# Reading a nanobody interface with RaiA, swap by swap

The target is the ribosome-associated translation inhibitor RaiA, from candidate-phyla bacteria: MVSRPLLSTFRPLLLKCMYINIQPKSMELTDAVKSYCEEKFHMLEKYYDHIEEINCELGMTSRKHNKGSIYTCTGHLFVPGKDFYVEKQEEDLYKAIDKVKDHLQEMLVDWKEKKRG

The starting binder is a nanobody: EVQLVESGGGLVQPGGSLRLSCAASRFTLSVYYNYWVRQAPGKGLEWVSEINHDGDTIKYPDSVKGRFTISRDNAKNTLYLQMNSLRPEDTAVYYCAAKAGYRSGSFDFSDFDYRGQGTLVTVSS

Co-folded model of the target and the binder:
């Protein structure tokens, strides 16, 4: 059985970019980190062209005994009528961002395949 | 179409154990957050376990922490709930479920992208 949902809304063809909001928590947001995060999340547009918004939170906790830091990245992605949420913790901030982006991509792909039936 | 099928429910005495299984078809469990939720007679839906896609973050509410263990076998695309030290208040229909979006507070069945039809667990002497 393949059932396509009724086309209940059209996104304007003029909507060309999604909003990316990046909020640091217990850390400073450098221009390099901000740019990296924006670049990575913009890659998701090729998997779904109606992404409305991605809210990204970046956090850091220093571990005791000089064991370095634990970074957290969350990604909360919105499309019309649905959201996707991922959280990753890594010892490398850029790795945490990469993993959140990769997993959101995986969710988008799987969700699009489900909609096709 | 039912894409999650729970099994393993039944009647058990207080202090006993049961292991629930949930087989997924036509989608991959590890792409989503996976849950066990339960609904006791006349009550709303209560979350009892959560596992993330990597299996490295697992959460339980205080009501079951230490007694219940969620696990997932990605090769079999199957979610499990090991329930030990069962109590009469654990009596409920247990559902497995999967969700892509953010969870905050109470669950409604409409919040899940996938859910099963449930398996009944009765804890009674």
């Amino acid at each position: 059985m393949v059932s396509r949902p009724l086309l209940s809304t059209f996104r304007p063809l003029l909507l060309k970019c999604m909003y990316i909001n990046i909020q640091p928590k217990s850390m400073e947001l450098t221009d390099a980190v901000k740019s990296y995060c924006e670049e990575k999340f913009h890659m998701l547009e090729k998997y779904y062209d109606h992404i409305e918004e991605i809210n990204c939170e970046l956090g850091m906790t220093s571990r005791k005994h000089n064991k370095g830091s634990i970074y957290t990245c969350t990604g909360h992605l919105f499309v019309p009528g649905k959201d996707f949420y991922v959280e990753k913790q890594e010892e490398d901030l850029y790795k945490a961002i990469d993993k959140v982006k990769d997993h959101l991509q995986e969710m988008l792909v799987d969700w699009k395949e489900k909609k096709r039936g | 179409e039912v894409q999650l099928v729970e099994s393993g429910g039944g009647l058990v005495q207080p202090g006993g154990s049961l292991r629930l299984s949930c087989a997924a078809s036509r989608f991959t469990l590890s792409v989503y957050y996976n849950y066990w939720v339960r609904q006791a007679p006349g009550k709303g839906l209560e979350w009892v376990s959560e596992i993330n896609h990597d299996g490295d973050t697992i959460k339980y509410p205080d009501s079951v922490k230490g007694r219940f263990t969620i696990s997932r076998d990605n090769a079999k695309n199957t979610l499990y709930l090991q329930m030990n030290s069962l109590r009469p208040e654990d009596t409920a229909v247990y559902y497995c479920a999967a969700k892509a979006g953010y969870r905050s507070g109470s669950f409604d069945f409409s919040d899940f992208d996938y859910r099963g039809q449930g398996t009944l667990v009765t804890v009674s002497s």

Every structure and binding effect described here is computed, and nothing has been measured. Residues are numbered sequentially along each chain, not by an antibody scheme.

The site on RaiA has two parts. Its strands supply His76 and the stretch from Lys82 to Lys88, offering backbone groups for hydrogen bonding and the rings of Phe84 and Tyr85. Alongside lies a helical face running from His103 to Lys114, where nonpolar Met107 sits among charged residues.

The starting nanobody meets this site with all three of its binding loops, CDR1, CDR2 and CDR3. Each round makes one or more swaps in the incumbent, the best design so far, and is judged against it.

## Round 1: positions 58, 100 and 109

The binder takes lysine in place of Ile58 in CDR2, plus proline in place of Ala100 and tyrosine in place of Phe109 in CDR3. Predicted binding is greatly reduced, and the starting design stays.

No reliable pose emerges for the variant. Ile58 and Phe109 have no lasting target contacts, but Ala100 rests against RaiA's Phe84 and Met107 and pairs backbone to backbone with its Tyr85. Proline lacks an amide hydrogen and could spoil that pairing, though these swaps cannot be judged separately.

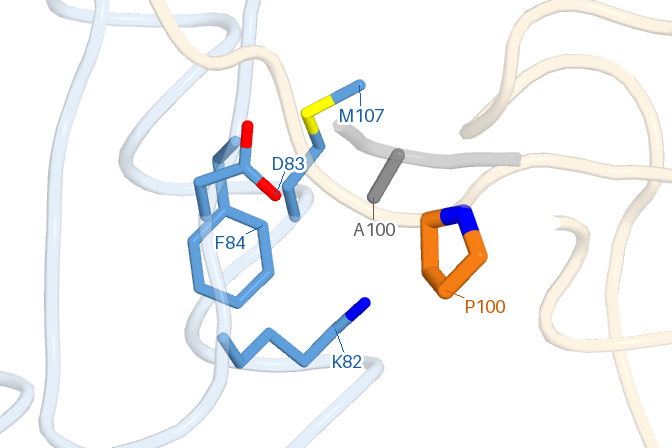
Proline (orange) in place of Ala100 (gray), overlaid on the earlier pose, with target residues Lys82, Asp83, Phe84 and Met107 in blue. Throughout, dashed lines are the polar contacts of just the one model drawn; the text goes by what most predictions agree on, which may be fewer bonds.

## Round 2: position 31

Glutamine in place of Val31, in CDR1, is predicted to weaken binding sharply and is dropped.

Valine lies against the target's Met107 while its backbone hydrogen-bonds to His103. With glutamine, the binder's placement becomes uncertain. A long, polar side chain may be a poor substitute for a compact, nonpolar one on this helix.

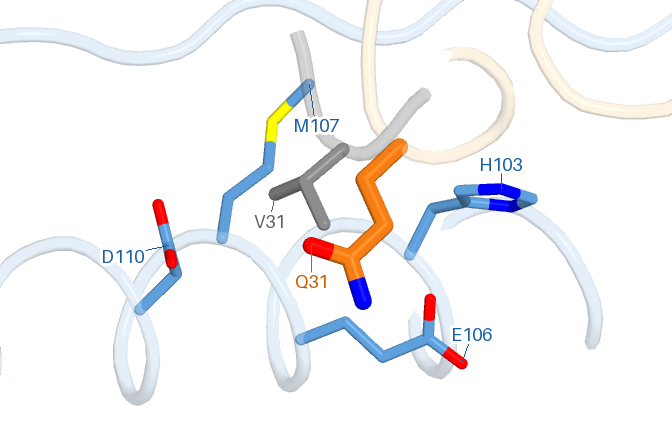
Glutamine in place of Val31, with target residues His103, Glu106, Met107 and Asp110.

## Round 3: position 114

With aspartate in place of Tyr114 in CDR3, the predicted effect is strongly negative. The incumbent stands.

The tyrosine leans on the target's Lys114, which happens to share its number. The variant cannot be placed with confidence. Aspartate might seem a natural partner for lysine, but it gives up a broad ring and may be repelled by RaiA's nearby Asp110.

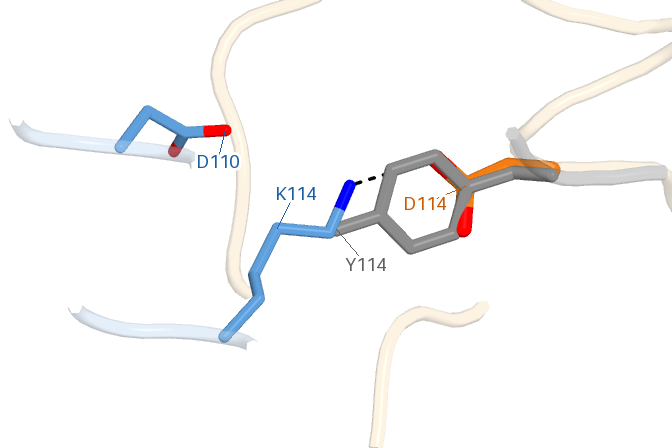
Aspartate in place of Tyr114, with target residues Asp110 and Lys114.

## Round 4: positions 31, 54 and 114

Each loop changes: proline in place of Val31, phenylalanine in place of Asp54 and phenylalanine in place of Tyr114. The set is predicted to destabilize the complex severely and is discarded.

There is no dependable pose to inspect. Losing Asp54 removes CDR2's salt bridge to the target's Lys88, and proline may disturb the backbone bond to its His103. The ring facing RaiA's Lys114 also loses its hydroxyl. Any of these could contribute.

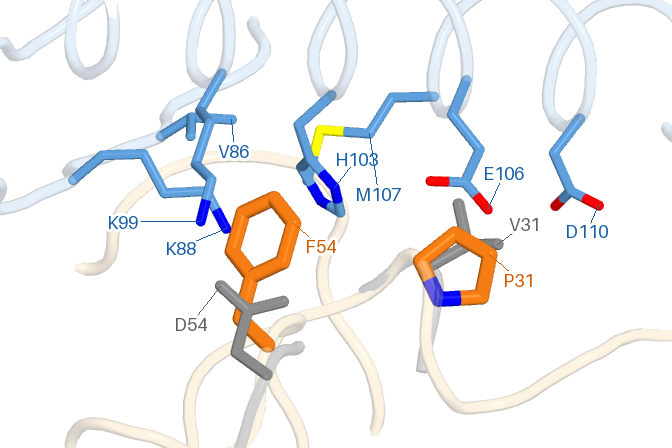
Proline in place of Val31 and phenylalanine in place of Asp54, overlaid on the earlier pose, with target residues including Lys88, His103 and Met107.

## Round 5: positions 100, 103 and 109

CDR3 receives proline in place of Ala100, tyrosine in place of Arg103 and tyrosine in place of Phe109. Predicted binding falls steeply, so the starting design remains.

Of the replaced residues, only Ala100 steadily touches RaiA. The variant has no convincing pose, as in round 1. Proline is the natural suspect, but both rounds also share the tyrosine at binder position 109.

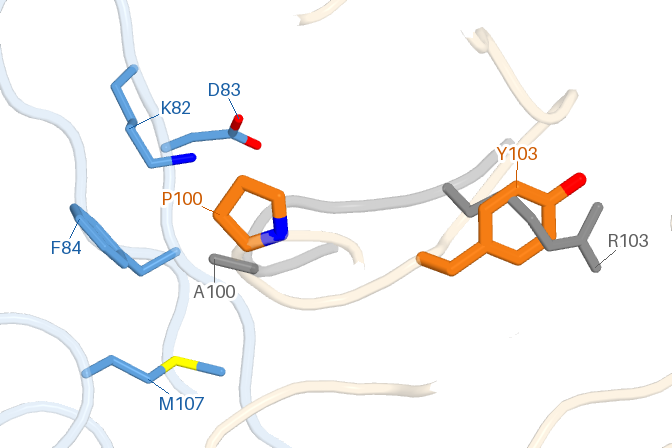
Proline in place of Ala100 and tyrosine in place of Arg103, overlaid on the earlier pose, with target residues Lys82, Asp83, Phe84 and Met107.

## Round 6: positions 53, 102 and 114

The binder takes tyrosine in place of His53 in CDR2, plus asparagine in place of Tyr102 and tryptophan in place of Tyr114 in CDR3. Predicted binding is greatly improved, and this becomes the incumbent.

His53 touches only the target's His103. Tyrosine keeps that contact, reaches Val86, Lys88 and Met107, and hydrogen-bonds to the backbone of Glu87, spanning RaiA's strand and helix. Trp114 still meets the target's Lys114 and adds its Trp111. Asn102 retains a backbone bond to RaiA's Asp83 and contact with Tyr85, but loses His76.

Elsewhere, the binder's Tyr32 and Tyr33 gain hydrogen bonds to the target backbone at Trp111 and Tyr85, respectively. Its Asp113 trades a backbone bond to RaiA's Lys114 for contact with Trp111. The larger rings plausibly help, but this round cannot divide the credit.

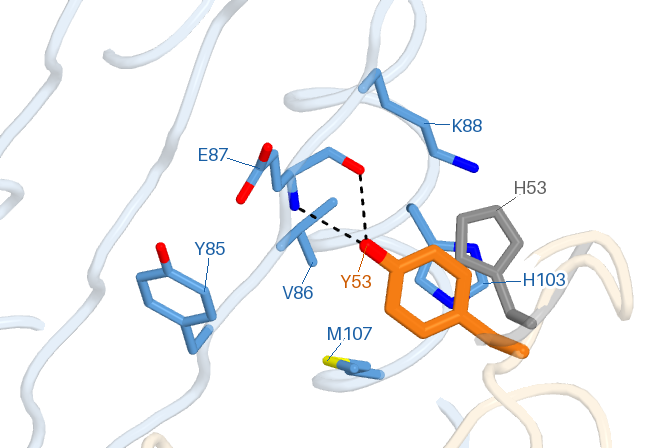
Tyrosine in place of His53, with target residues including Val86, Glu87, Lys88, His103 and Met107.

## Round 7: position 28

Valine in place of Thr28, in CDR1, is predicted to weaken binding greatly. Threonine stays.

In the incumbent, Thr28 hydrogen-bonds to the target's Asp110. Valine has a similar shape but no hydroxyl, which may explain the loss, although the variant's pose is too uncertain to confirm it.

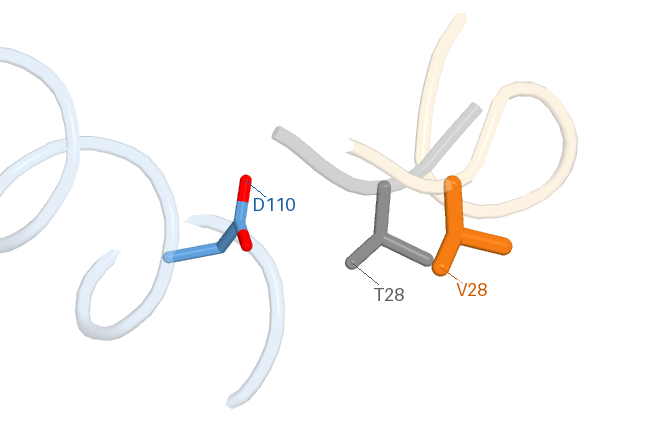
Valine in place of Thr28, with the target's Asp110.

## Round 8: position 114

With tyrosine in place of Trp114, the modelled interface deteriorates sharply, and tryptophan is kept.

Tyrosine still touches RaiA's Lys114 and even adds a hydrogen bond to Asp110. However, it loses the target's Trp111, as do the binder's Tyr32 and Asp113. This reversal isolates one swap from round 6, and suggests that the broader ring's packing is worth more than the new hydrogen bond.

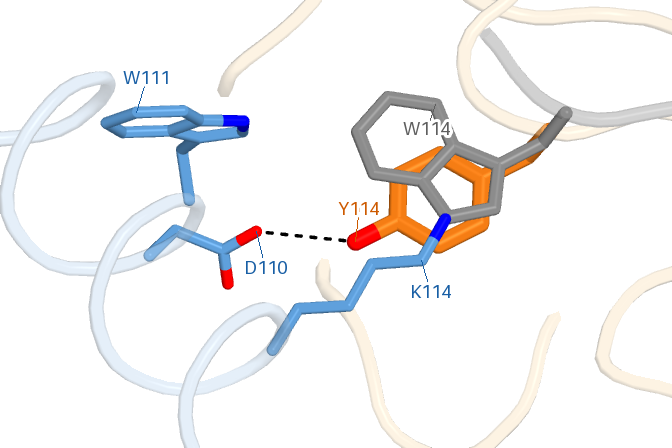
Tyrosine in place of Trp114, with target residues Asp110, Trp111 and Lys114.

## Round 9: position 100

Valine in place of Ala100 has a strongly negative predicted effect and is not carried forward.

Valine keeps the target's Phe84 and adds Lys82 and Met107, yet the backbone pairing with Tyr85 disappears. The binder's Tyr32 and Tyr33 also lose their bonds to the target backbone. The branched side chain probably pushes the loop out of position, so touching more residues need not mean fitting better.

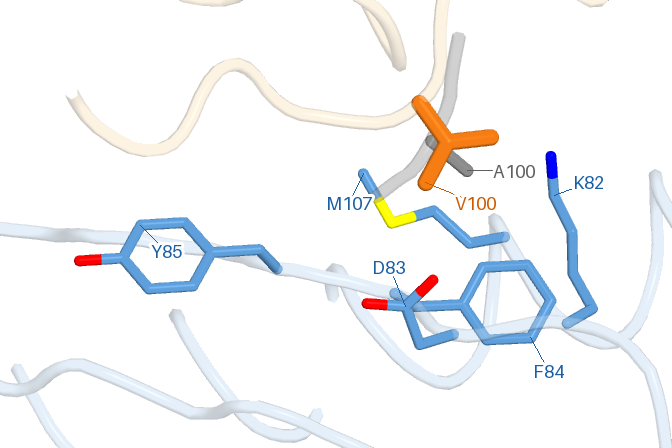
Valine in place of Ala100, with target residues including Lys82, Phe84, Tyr85 and Met107.

## Round 10: position 33

Phenylalanine in place of Tyr33, in CDR1, is predicted to weaken binding. The incumbent holds.

The ring still sits against RaiA's Tyr85, but the hydrogen bond to that residue's backbone is gone. Since the swap removes only a hydroxyl and other contacts persist, that bond likely accounts for the difference.

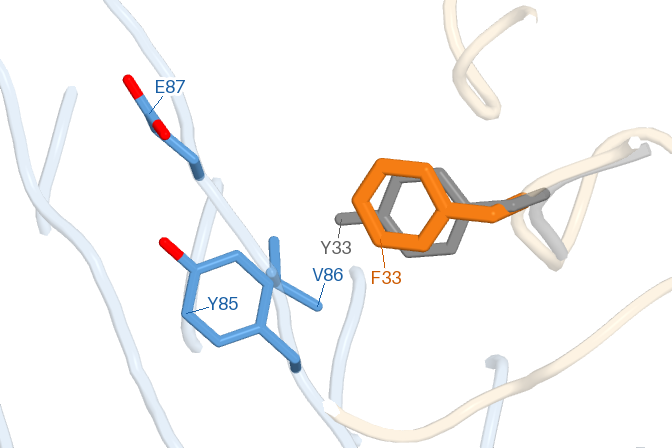
Phenylalanine in place of Tyr33, with target residues Tyr85, Val86 and Glu87.

## Round 11: positions 53, 101 and 102

This variant has histidine in place of Tyr53, tyrosine in place of Gly101 and lysine in place of Asn102. Predicted binding is much reduced, and none is kept.

Histidine holds on to the target's Val86 and Glu87 but loses Lys88, His103 and Met107. In CDR3, Tyr101 reaches RaiA's Tyr85 where glycine only grazes the strand, while Lys102 gives up asparagine's contacts with the target's Asp83 and Tyr85. CDR1's contacts also shift along the helix, so the damage may have several sources.

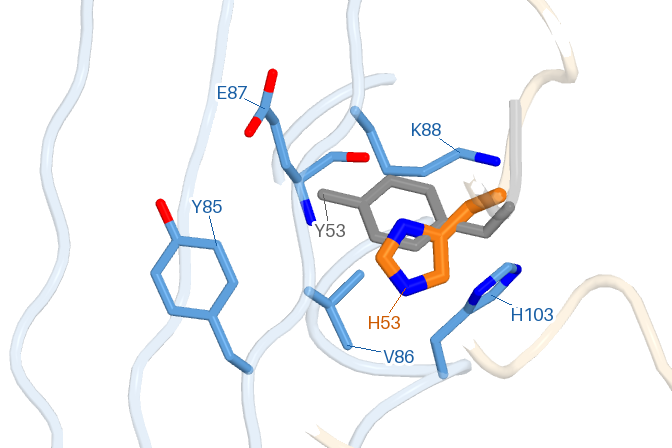
Histidine in place of Tyr53, with the old binder overlaid on the new pose and target residues including Val86, Glu87, Lys88 and His103.

## Round 12: position 102

Tyrosine in place of Asn102 is predicted to strengthen binding, making this the new incumbent.

The restored ring regains the target's His76 while keeping Tyr85 and the backbone bond to Asp83. Its greater reach across the strands probably explains the gain. Round 6 thus seems to succeed despite its asparagine.

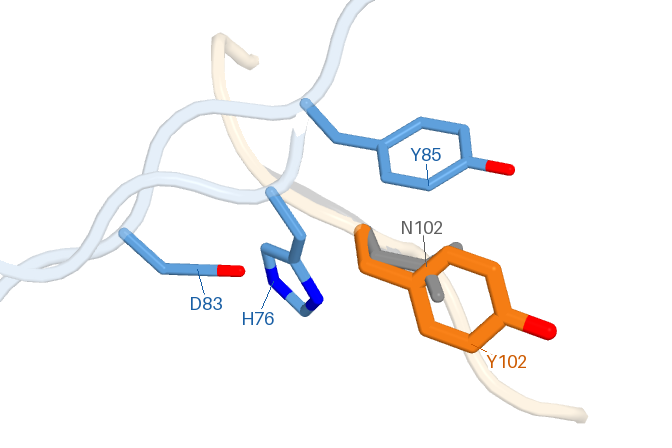
Tyrosine in place of Asn102, with target residues His76, Asp83 and Tyr85.

## Round 13: position 32

Glutamate in place of Tyr32, in CDR1, is predicted to destabilize the complex greatly and is set aside.

Tyr32 nestles against RaiA's Asp110, hydrogen-bonding to it and to the backbone of Trp111. The variant yields no trustworthy pose. Removing the ring and bringing a negative charge near the target's aspartate could both be costly.

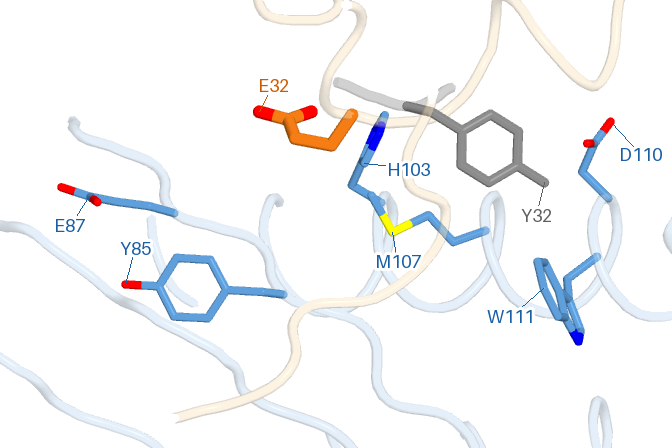
Glutamate in place of Tyr32, overlaid on the earlier pose, with target residues including Met107, Asp110 and Trp111.

## Round 14: positions 28, 32 and 102

Next come serine in place of Thr28, arginine in place of Tyr32 and valine in place of Tyr102. The predicted effect is heavily negative, leaving the incumbent unchanged.

Thr28 only brushes RaiA in this incumbent, whereas Tyr32 grips the helix and Tyr102 covers the strands. Losing those rings seems the likelier cause, even though arginine could in principle pair with the target's Asp110. With combined swaps and no reliable pose, that remains an inference.

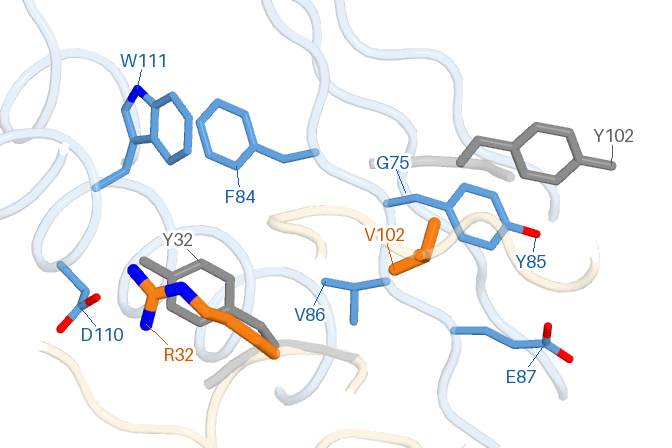
Arginine in place of Tyr32 and valine in place of Tyr102, overlaid on the earlier pose, with target residues including Tyr85, Asp110 and Trp111.

## Round 15: positions 53, 100 and 113

The binder takes histidine in place of Tyr53, proline in place of Ala100 and leucine in place of Asp113. Predicted binding drops far below that of the incumbent, which stays.

Leucine cannot form the salt bridge that CDR3's Asp113 makes with the target's Lys82. The other swaps shrink the ring spanning strand and helix and threaten the backbone pairing with RaiA's Tyr85. The variant's placement is unresolved, as is each swap's share of the loss.

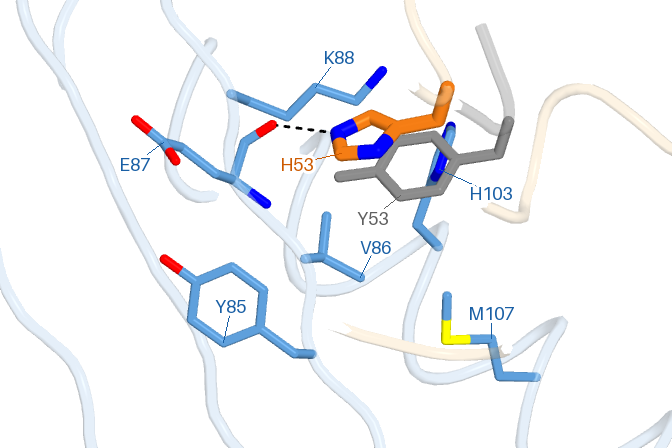
Histidine in place of Tyr53, with target residues including Val86, Glu87, Lys88, His103 and Met107.

## Round 16: positions 33, 100 and 113

Phenylalanine in place of Tyr33, methionine in place of Ala100 and leucine in place of Asp113 are together predicted to weaken binding severely. The incumbent is retained.

No credible pose appears. The missing hydroxyl is already unfavorable alone in round 10. Methionine may add crowding near the target's Phe84, and leucine forfeits the salt bridge to its Lys82.

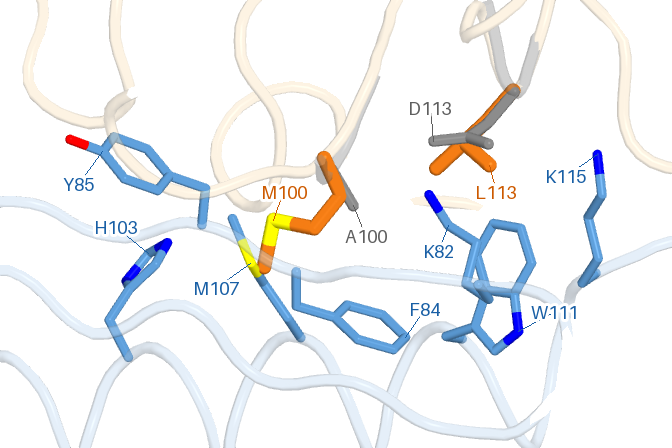
Methionine in place of Ala100 and leucine in place of Asp113, overlaid on the earlier pose, with target residues including Lys82, Phe84, Tyr85 and Trp111.

## The best design

The best of the series is the design from round 12: EVQLVESGGGLVQPGGSLRLSCAASRFTLSVYYNYWVRQAPGKGLEWVSEINYDGDTIKYPDSVKGRFTISRDNAKNTLYLQMNSLRPEDTAVYYCAAKAGYRSGSFDFSDFDWRGQGTLVTVSS

It differs from the start by tyrosine in place of His53 and tryptophan in place of Tyr114. Its predicted binding is far stronger, and its interface is modelled with confidence.

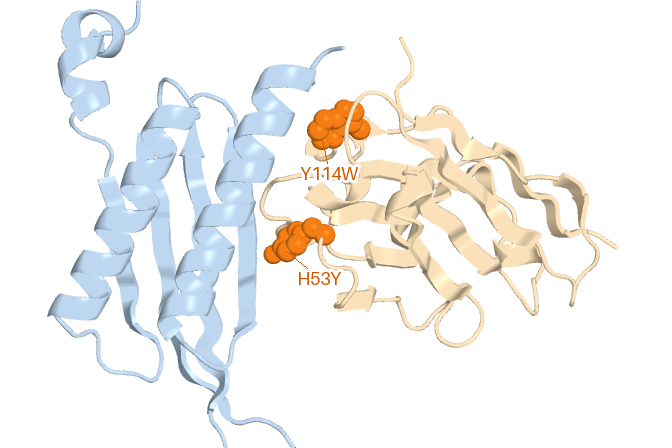
The whole final complex, with RaiA in pale blue, the nanobody in pale orange and the side chains that differ from the start as orange spheres.

## What RaiA wants from a binder

The predictions favor aromatic side chains over both parts of the site. The clearest cases on the binder are Trp114 against RaiA's Trp111, Tyr102 across its His76 and Tyr85, and Tyr33 bonding to the strand backbone. The binder's Tyr53 links strand and helix, though its contribution is never tested alone.

Against the helix, they favor the binder's compact Val31, aromatic Tyr32 and hydroxyl-bearing Thr28, although the last makes little contact in the final model. Against the strand, they favor a small Ala100 that lets the backbones pair. The binder's Asp54 and Asp113 complement the target's Lys88 and Lys82, but are replaced only in combined swaps, so their importance is less certain.

The predictions argue against bulk or proline at binder position 100, acidic side chains at 32 or 114, glutamine at 31, and removing the hydroxyl at 28 or 33.